A glutamate on a helix of the protein-export protein SecB sat among leucines and prolines, with an arginine one turn away, at the site covered by this nanobody.

SecB target: MTNGNGTPPEAAPPPQLNVLAQYTKDLSFENPNAPASLAPQPQQPAINIQINVGAKALAENEYEVTLSIEGKAEGASSLIFSFELQYAGVFRIVNVPQENLHPLVMIECPRLLFPFAREIIATAVRDGGFPPLMLDPVDFVGLYRQNMDRQAAEAQQASPN

Starting nanobody: EVQLVESGGGVVQPGGSLRLSCAASGFTISGAVMFWYRQAAGIERELIAAIGPFLPPKYVDSVKGRFTISRDNSENTMYLQMNSLRAEDTGLYYCARVWGWPPDKDEKIELIWGQGTLVTVSS

Folding the sequences together gives this model.
């Protein structure tokens, strides 16, 4: 049992995550070539989606996590529609060592936000006069891994500390 | 000292099962995001599964339904239950942990690996 004199036993309370608030920080939808953009397209529009996760400490153990989703639908030679969404939540995470917080904030928090962001985007596209755009589930683990690889490559180019 | 030690690898026939273990020391796994990777000969390591404290585990498509990642916080050990094994599952299996300080600190991210345990699926 003992880890030696003076070593406390492992009795930490379990990790907890609470969603304190959720909200849209920014939403835009553009249909700049309406009403012509609503006409049938000669071929299926190309859809491009960019997703980013950001985080900001608000207080001890409290973080605002922002899921940023940008998208464009392009026809053969013109933009059909575009959108931007910044959807955020405030999360309290306790009973976790500080060195574990970055992956929790960047992976698990946006997984909780995504279903709401997906519905907001689907509604915005539908209200724009188009069939609703239902985003596929996002692989936030993969996104986090890509960001780690990018940071490692940038550190190799810069003088590492 | 942070260490990850994999065990449970071996030789198994196609369709068989293995359970891999990843014993952690120097940190508590209960609040960490932990990964399993595998590496076939001549190929880069690929992420196959991830587990965190709050949400269901994530798997790559090639192992969904066949592999189950889990943890036992009281033993500070992560597991990978591998069922319905195929020849393409052959490789070195590594557990991994990512370190990451919160956004209001010097944001440095490190990935810590175990030594790997060999899984061979052959007739």
């Amino acid at each position: 049992m003992t880890n030696g004199n003076g070593t406390p036993p492992e009795a930490a309370p379990p990790p907890q995550l609470n969603v304190l608030a959720q909200y849209t920080k920014d939403l835009s939808f553009e249909n700049p070539n309406a009403p012509a953009s609503l006409a049938p397209q000669p071929q299926q529009p190309a859809i491009n989606i960019q997703i980013n996760v950001g985080a900001k400490a608000l207080a001890e153990n409290e973080y605002e996590v922002t899921l940023s989703i940008e998208g464009k639908a392009e026809g053969a030679s013109s933009l059909i529609f575009s959108f931007e969404l910044q959807y955020a939540g405030v999360f309290r995470i306790v009973n976790v060592p500080q060195e574990n917080l970055h992956p929790l904030v960047m992976i698990e928090c946006p997984r909780l936000l995504f279903p709401f962001a997906r519905e907001i985007i689907a509604t915005a596209v539908r209200d724009g006069g188009f069939p609703p755009l239902m985003l596929d589930p996002v692989d936030f683990v993969g996104l986090y891994r890509q960001n780690m690889d990018r940071q490692a490559a940038e550190a190799q180019q810069a003088s590492p500390n | 000292e942070v260490q990850l030690v994999e065990s449970g690898g071996g030789v198994v026939q196609p369709g068989g099962s293995l359970r891999l273990s990843c014993a952690a020391s120097g940190f508590t796994i209960s609040g960490a995001v932990m990964f399993w990777y595998r590496q076939a000969a001549g190929i880069e390591r690929e992420l196959i599964a991830a587990i965190g404290p709050f949400l269901p585990p994530k798997y790559v498509d090639s192992v969904k339904g066949r592999f189950t990642i889990s943890r036992d916080n009281s033993e500070n050990t992560m597991y990978l239950q591998m069922n319905s094994l195929r020849a393409e599952d052959t490789g070195l299996y590594y557990c991994a942990r990512v370190w990451g300080w919160p956004p209001d600190k010097d944001e440095k991210i490190e990935l810590i690996w175990g030594q790997g345990t060999l899984v061979t699926v052959s007739s």

All structures and binding effects were computed rather than measured. Numbering ran sequentially along each chain, not by an antibody scheme. Initially, CDR2 lay against that glutamate, target Glu108, while CDR3 stretched from target Ala57 across Glu99 to Met148.

The first step, A32N, changed a CDR1 alanine that grazed target Asn100. Applied to this binder, it was predicted to be detrimental to binding. No reliable pose emerged, so a lack of room for asparagine remained a guess.

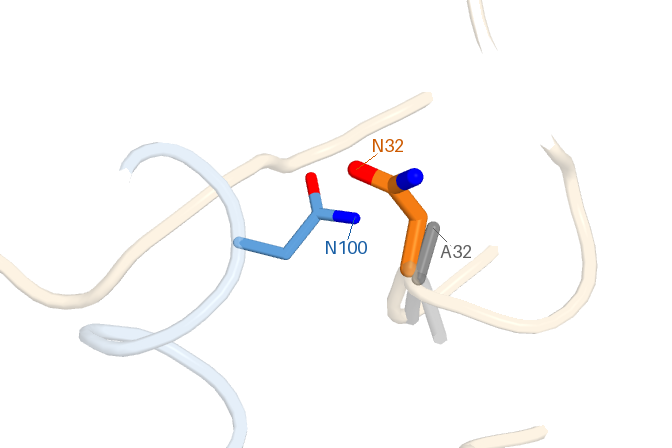
A32N laid onto the earlier pose near target Asn100, with the old side chain gray, the new one orange and target residues blue. Each close-up shows one of several predicted models, with close polar atoms joined by dashes; a bond that most other predictions lack is treated as absent in the text.

K58T replaced a CDR2 lysine that rested against target Asp139 and Val141. With this change, binding would probably be greatly improved, and the variant became the current lead. Threonine only brushed target Arg111 and Val141, while binder Pro103 gained contact with target Val105. Removing a long, positive side chain near target Arg111 may have relieved crowding or repulsion.

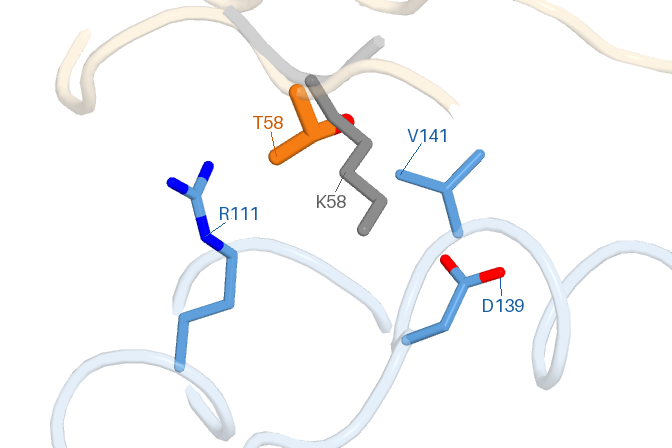
K58T with target Arg111, Asp139 and Val141.

The next step combined L55I, T58I and D104I. In CDR2, Leu55 lay against target Glu108, Arg111 and Leu112, its backbone hydrogen-bonded to the glutamate. Binder Thr58 skimmed target Arg111 and Val141, and CDR3 Asp104 skimmed target Ala57. The variant was predicted to fall far below the current lead. It had no dependable pose, and no single change could be blamed.

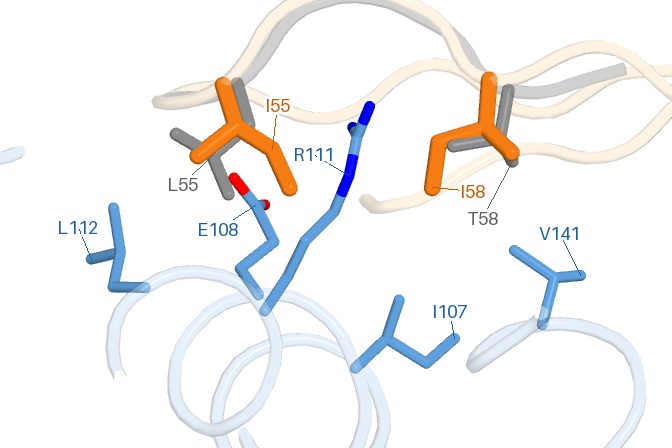
L55I and T58I with target Glu108, Arg111, Leu112 and Val141.

F54I removed a CDR2 ring nestled among target Pro15, Gln16, Leu17, Ile93, Leu104 and Glu108. It was predicted to be highly detrimental to binding. The complex could not be modelled with confidence, but a shorter, branched side chain probably could not fill the ring's place.

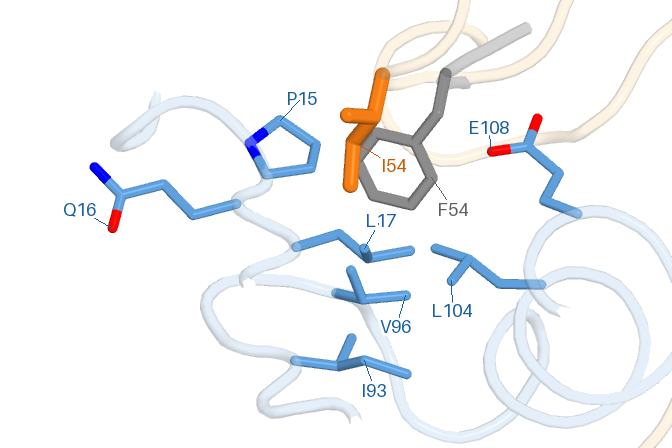
F54I among target Pro15, Leu17, Ile93, Leu104 and Glu108.

G100D added a side chain to a CDR3 glycine that shared a backbone-to-backbone hydrogen bond with target Glu99. If it were made, binding would probably be severely compromised. No trustworthy pose resulted. Aspartate may have strained the loop or repelled that glutamate.

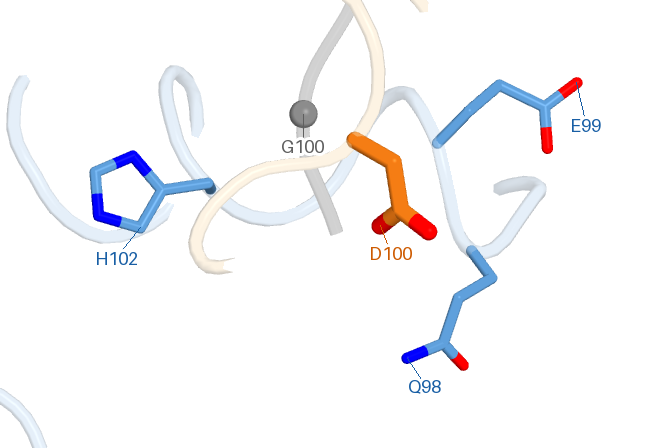
G100D with target Gln98, Glu99 and His102.

L55Y put a ring where the binder's leucine met target Glu108, Arg111 and Leu112. With it in place, the modelled binder appeared to underperform the current lead. Tyrosine kept those contacts and the backbone hydrogen bond, so the contacts did not explain the decline.

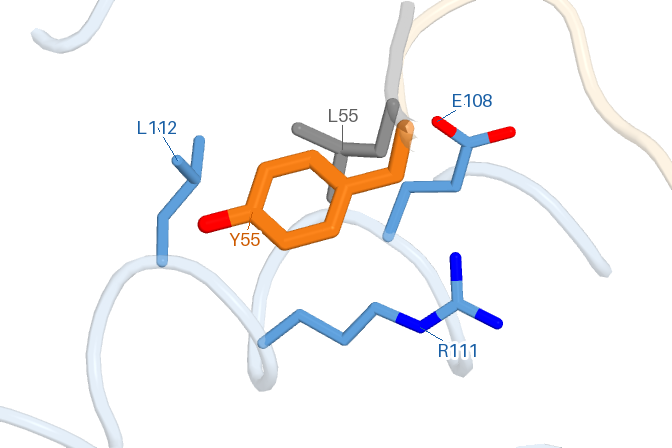
L55Y with target Glu108, Arg111 and Leu112.

F27N, R97N and W101I came together. CDR1 Phe27 had no steady partner, while in CDR3, Arg97 hydrogen-bonded to target Asn100 and Trp101 leaned on target Gln98. The set was predicted to benefit binding and was carried forward. Both new asparagines lightly touched target Asn100, and isoleucine kept the tryptophan's contact. Binder Thr28 and Ala32 now engaged target Asn100, and binder Glu107 hydrogen-bonded to target His102, though a few packing contacts were lost. Smaller side chains perhaps let the loops settle, but the credit could not be divided.

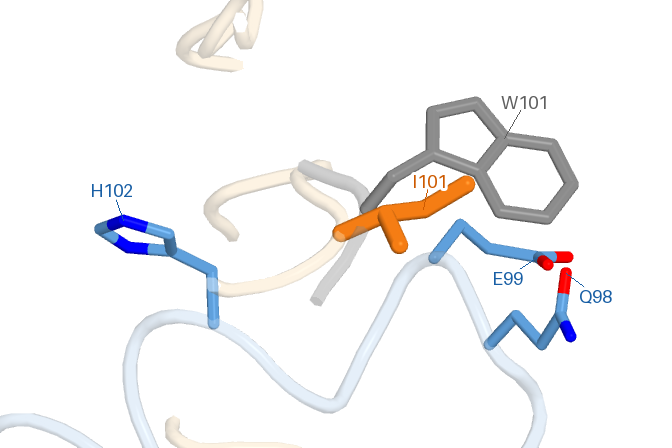
W101I with target Gln98, Glu99 and His102.

V98P altered a CDR3 valine seated against target Pro103, Tyr144 and Met148. Binding would probably be about unchanged, and the current lead stayed. Proline retained only target Pro103, but binder Ile109 picked up target Tyr144, which may have compensated.

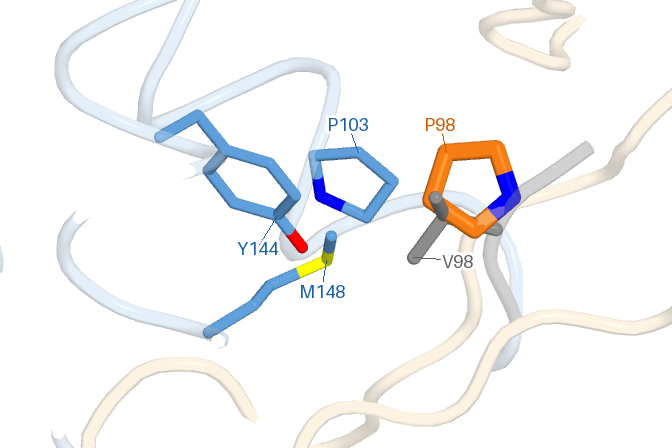
V98P with target Pro103, Tyr144 and Met148.

F54K introduced a charge where the binder's ring covered target Pro15, Gln16, Leu17 and Leu104. The variant was predicted to trail the current lead by a wide margin. Its placement was uncertain, but lysine, like isoleucine, lacked the flat face that this largely nonpolar patch seemed to favor.

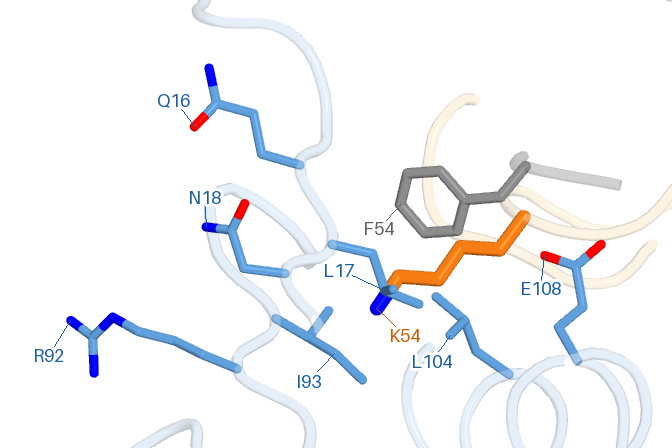
F54K laid onto the earlier pose, with target Gln16, Leu17, Leu104 and Glu108.

V98F enlarged the binder valine that touched target Pro103, Tyr144 and Met148. It was predicted to be strongly detrimental to binding. The ring reached the latter two but lost target Pro103, which both valine and proline had held, suggesting a space suited to compact residues.

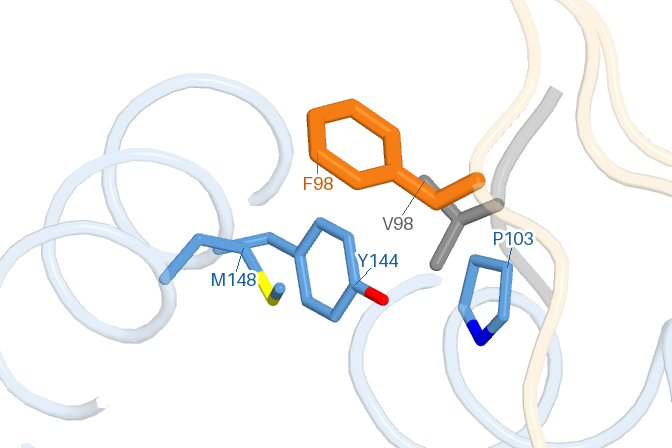
V98F with target Pro103, Tyr144 and Met148.

S30T, V33Y and F54Y followed as one step. In CDR1, Ser30 grazed target Pro15, Pro97 and Asn100, and Val33 sat on target Pro103 and Leu104, while binder Phe54 covered the patch around target Leu17. With these changes, binding would probably be badly compromised. Yet each new residue made hydrogen bonds: Thr30 to target Asn100, Tyr33 to target Arg111, and Tyr54 to the backbone of target Gln16 and Leu17. The contacts gave no clear explanation, although burying hydroxyls can cost more than their bonds repay.

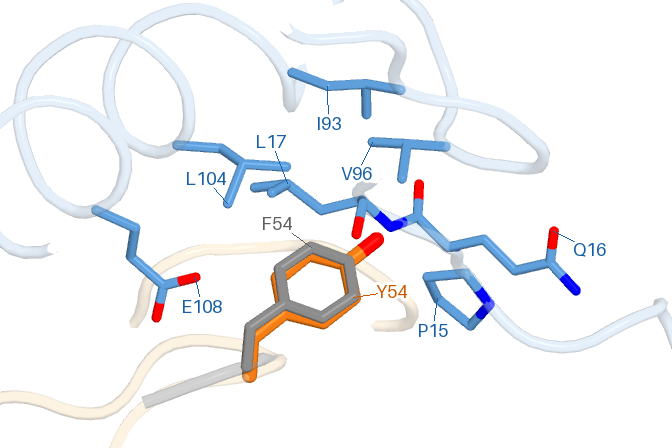
F54Y with target Pro15, Gln16, Leu17, Leu104 and Glu108.

P53I exchanged a CDR2 proline resting on target Leu104. The modelled binder appeared to fall short of the current lead. Isoleucine added target Pro15 and Val96 and a backbone hydrogen bond to target Glu108, but binder Thr28 and Glu107 lost hydrogen bonds. Proline's rigidity may have mattered more than extra contact.

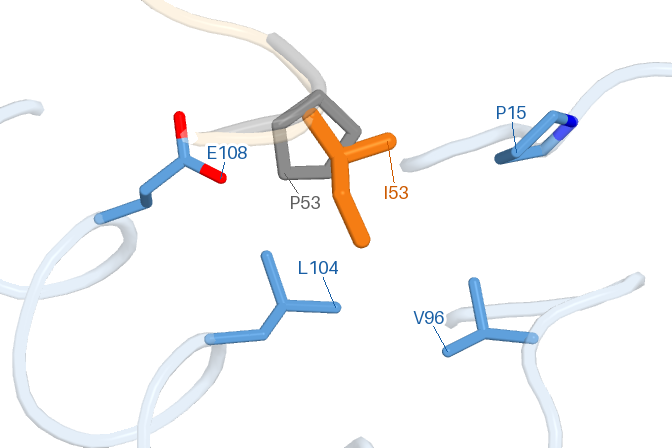
P53I with target Pro15, Val96, Leu104 and Glu108.

L55Y was repeated on the newer lead, whose leucine still met target Glu108, Arg111 and Leu112. Here it was predicted to be very detrimental to binding. Tyrosine lost the backbone bond to target Glu108 and the contact with target Arg111. Both attempts suggested that the ring fitted less comfortably than leucine.

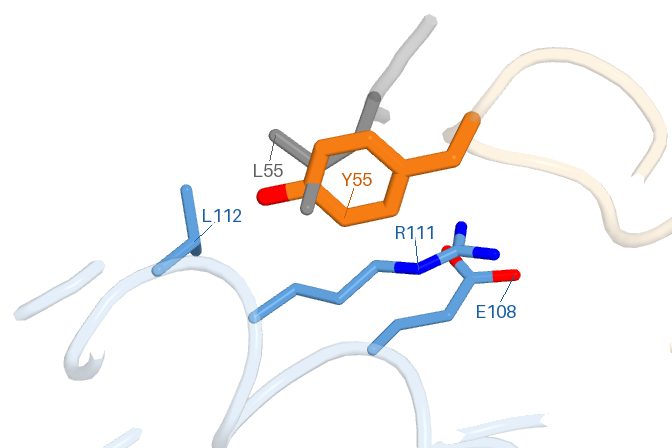
L55Y beside target Glu108, Arg111 and Leu112.

W99K replaced a CDR3 tryptophan lying against target Glu99. Binding was expected to improve, and this became the current lead. Lysine had no steady partner, and binder Gly100 lost its backbone bonds to the target, but binder Asn27, Ile101 and Pro103 gained packing against target Glu99, His102 and Leu101, respectively. The loop may have reseated, perhaps helped by a positive charge near the glutamate.

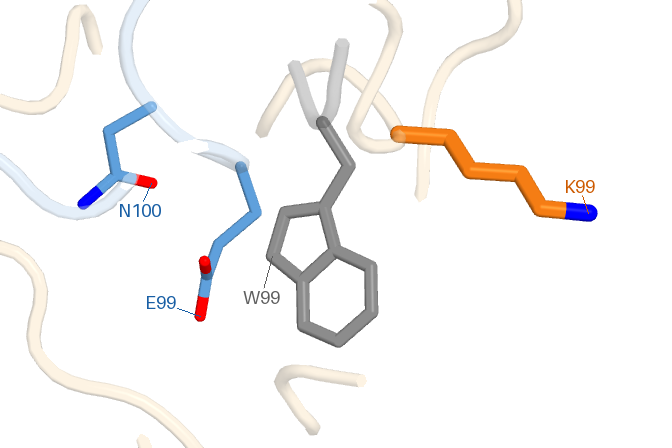
W99K with target Glu99 and Asn100.

G52Y placed a ring on a CDR2 glycine that just reached target Glu108. The variant was predicted to rank far below the current lead. The pose shifted, with tyrosine against target Arg145 and Met148 and hydrogen-bonded to target Asp149, while binder Phe35 and Ala50 left target Val141. The original arrangement probably had no room for it.

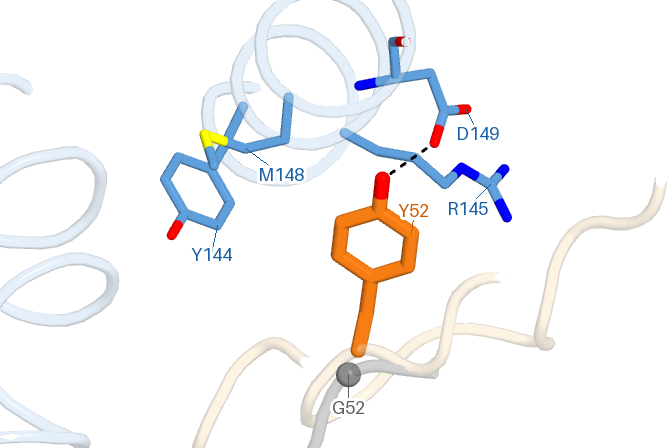
G52Y, with the old binder laid onto the new pose, near target Tyr144, Arg145, Met148 and Asp149.

I109F changed a CDR3 isoleucine tucked against target His102, Tyr144, Asn147 and Met148, its backbone bonded to target Gln151. It was predicted to harm binding. Phenylalanine touched target His102, Met148 and Gln151 but lost the other contacts and the hydrogen bond, suggesting a poorer fit between the helices.

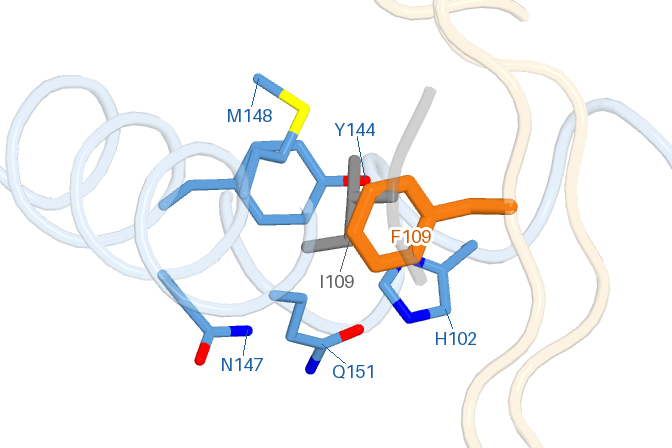
I109F with target His102, Tyr144, Asn147, Met148 and Gln151.

D104I, now alone, replaced the binder aspartate lying against target Lys56 and Ala57. If it were made, binding would probably be compromised. Isoleucine found no lasting contact, and an attraction to the lysine may have gone with the charge.

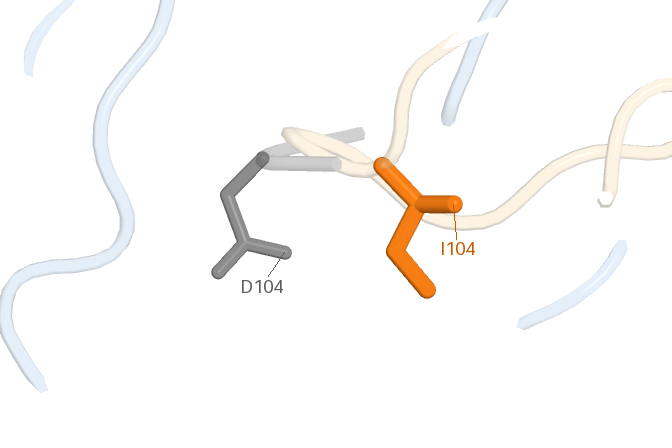
D104I, with the old binder laid onto the new pose and no target residue close enough to draw.

N97R, P103Y and D104P were combined in CDR3. Binder Asn97 brushed target Asn100, binder Pro103 sat among target Tyr63, Leu101, His102 and Val105, and binder Asp104 met target Lys56 and Ala57. The modelled variant appeared to underperform the current lead greatly. Arginine regained its hydrogen bond to target Asn100, but tyrosine missed target Val105 and the new proline had no steady partner. The loop may have been distorted, though no change was isolated.

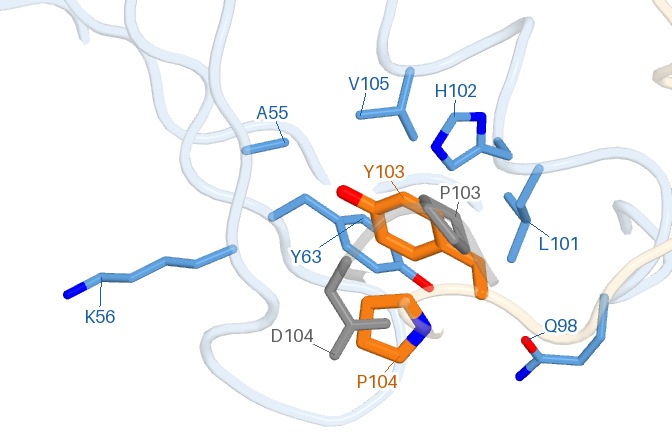
P103Y and D104P, with the old binder laid onto the new pose, near target Lys56, Tyr63, Leu101, His102 and Val105.

The best design overall carried F27N, K58T, R97N, W99K and W101I. It was predicted to rank far above the start, with a confidently modelled interface.

Final nanobody: EVQLVESGGGVVQPGGSLRLSCAASGNTISGAVMFWYRQAAGIERELIAAIGPFLPPTYVDSVKGRFTISRDNSENTMYLQMNSLRAEDTGLYYCANVKGIPPDKDEKIELIWGQGTLVTVSS

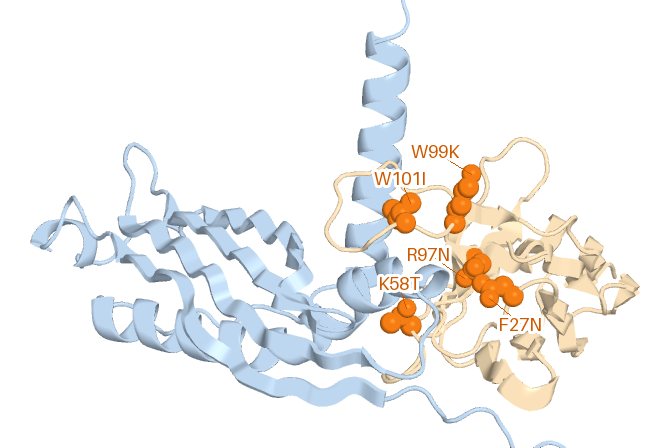
The whole final complex, with SecB pale blue, the binder pale orange and side chains that differ from the start as orange spheres.

The predictions favored a binder anchored by CDR2, with Phe54 on target Pro15, Leu17 and Leu104, Leu55 on target Leu112, and backbone hydrogen bonds to target Glu108 and Arg111. Nearby, they preferred glycine at binder position 52, proline at 53 and threonine over lysine at 58. CDR1 contributed backbone bonds and a small Ala32 at target Asn100.

In CDR3, they favored compact valine or proline at 98, isoleucine at 109 against target Tyr144 and Met148, aspartate at 104 near target Lys56, and lysine over tryptophan at 99. Smaller residues at binder positions 27, 97 and 101 were supported only as a set. The predictions argued against aromatic rings at binder positions 52, 55, 98 and 109, against aspartate at 100, and against giving up the ring at 54.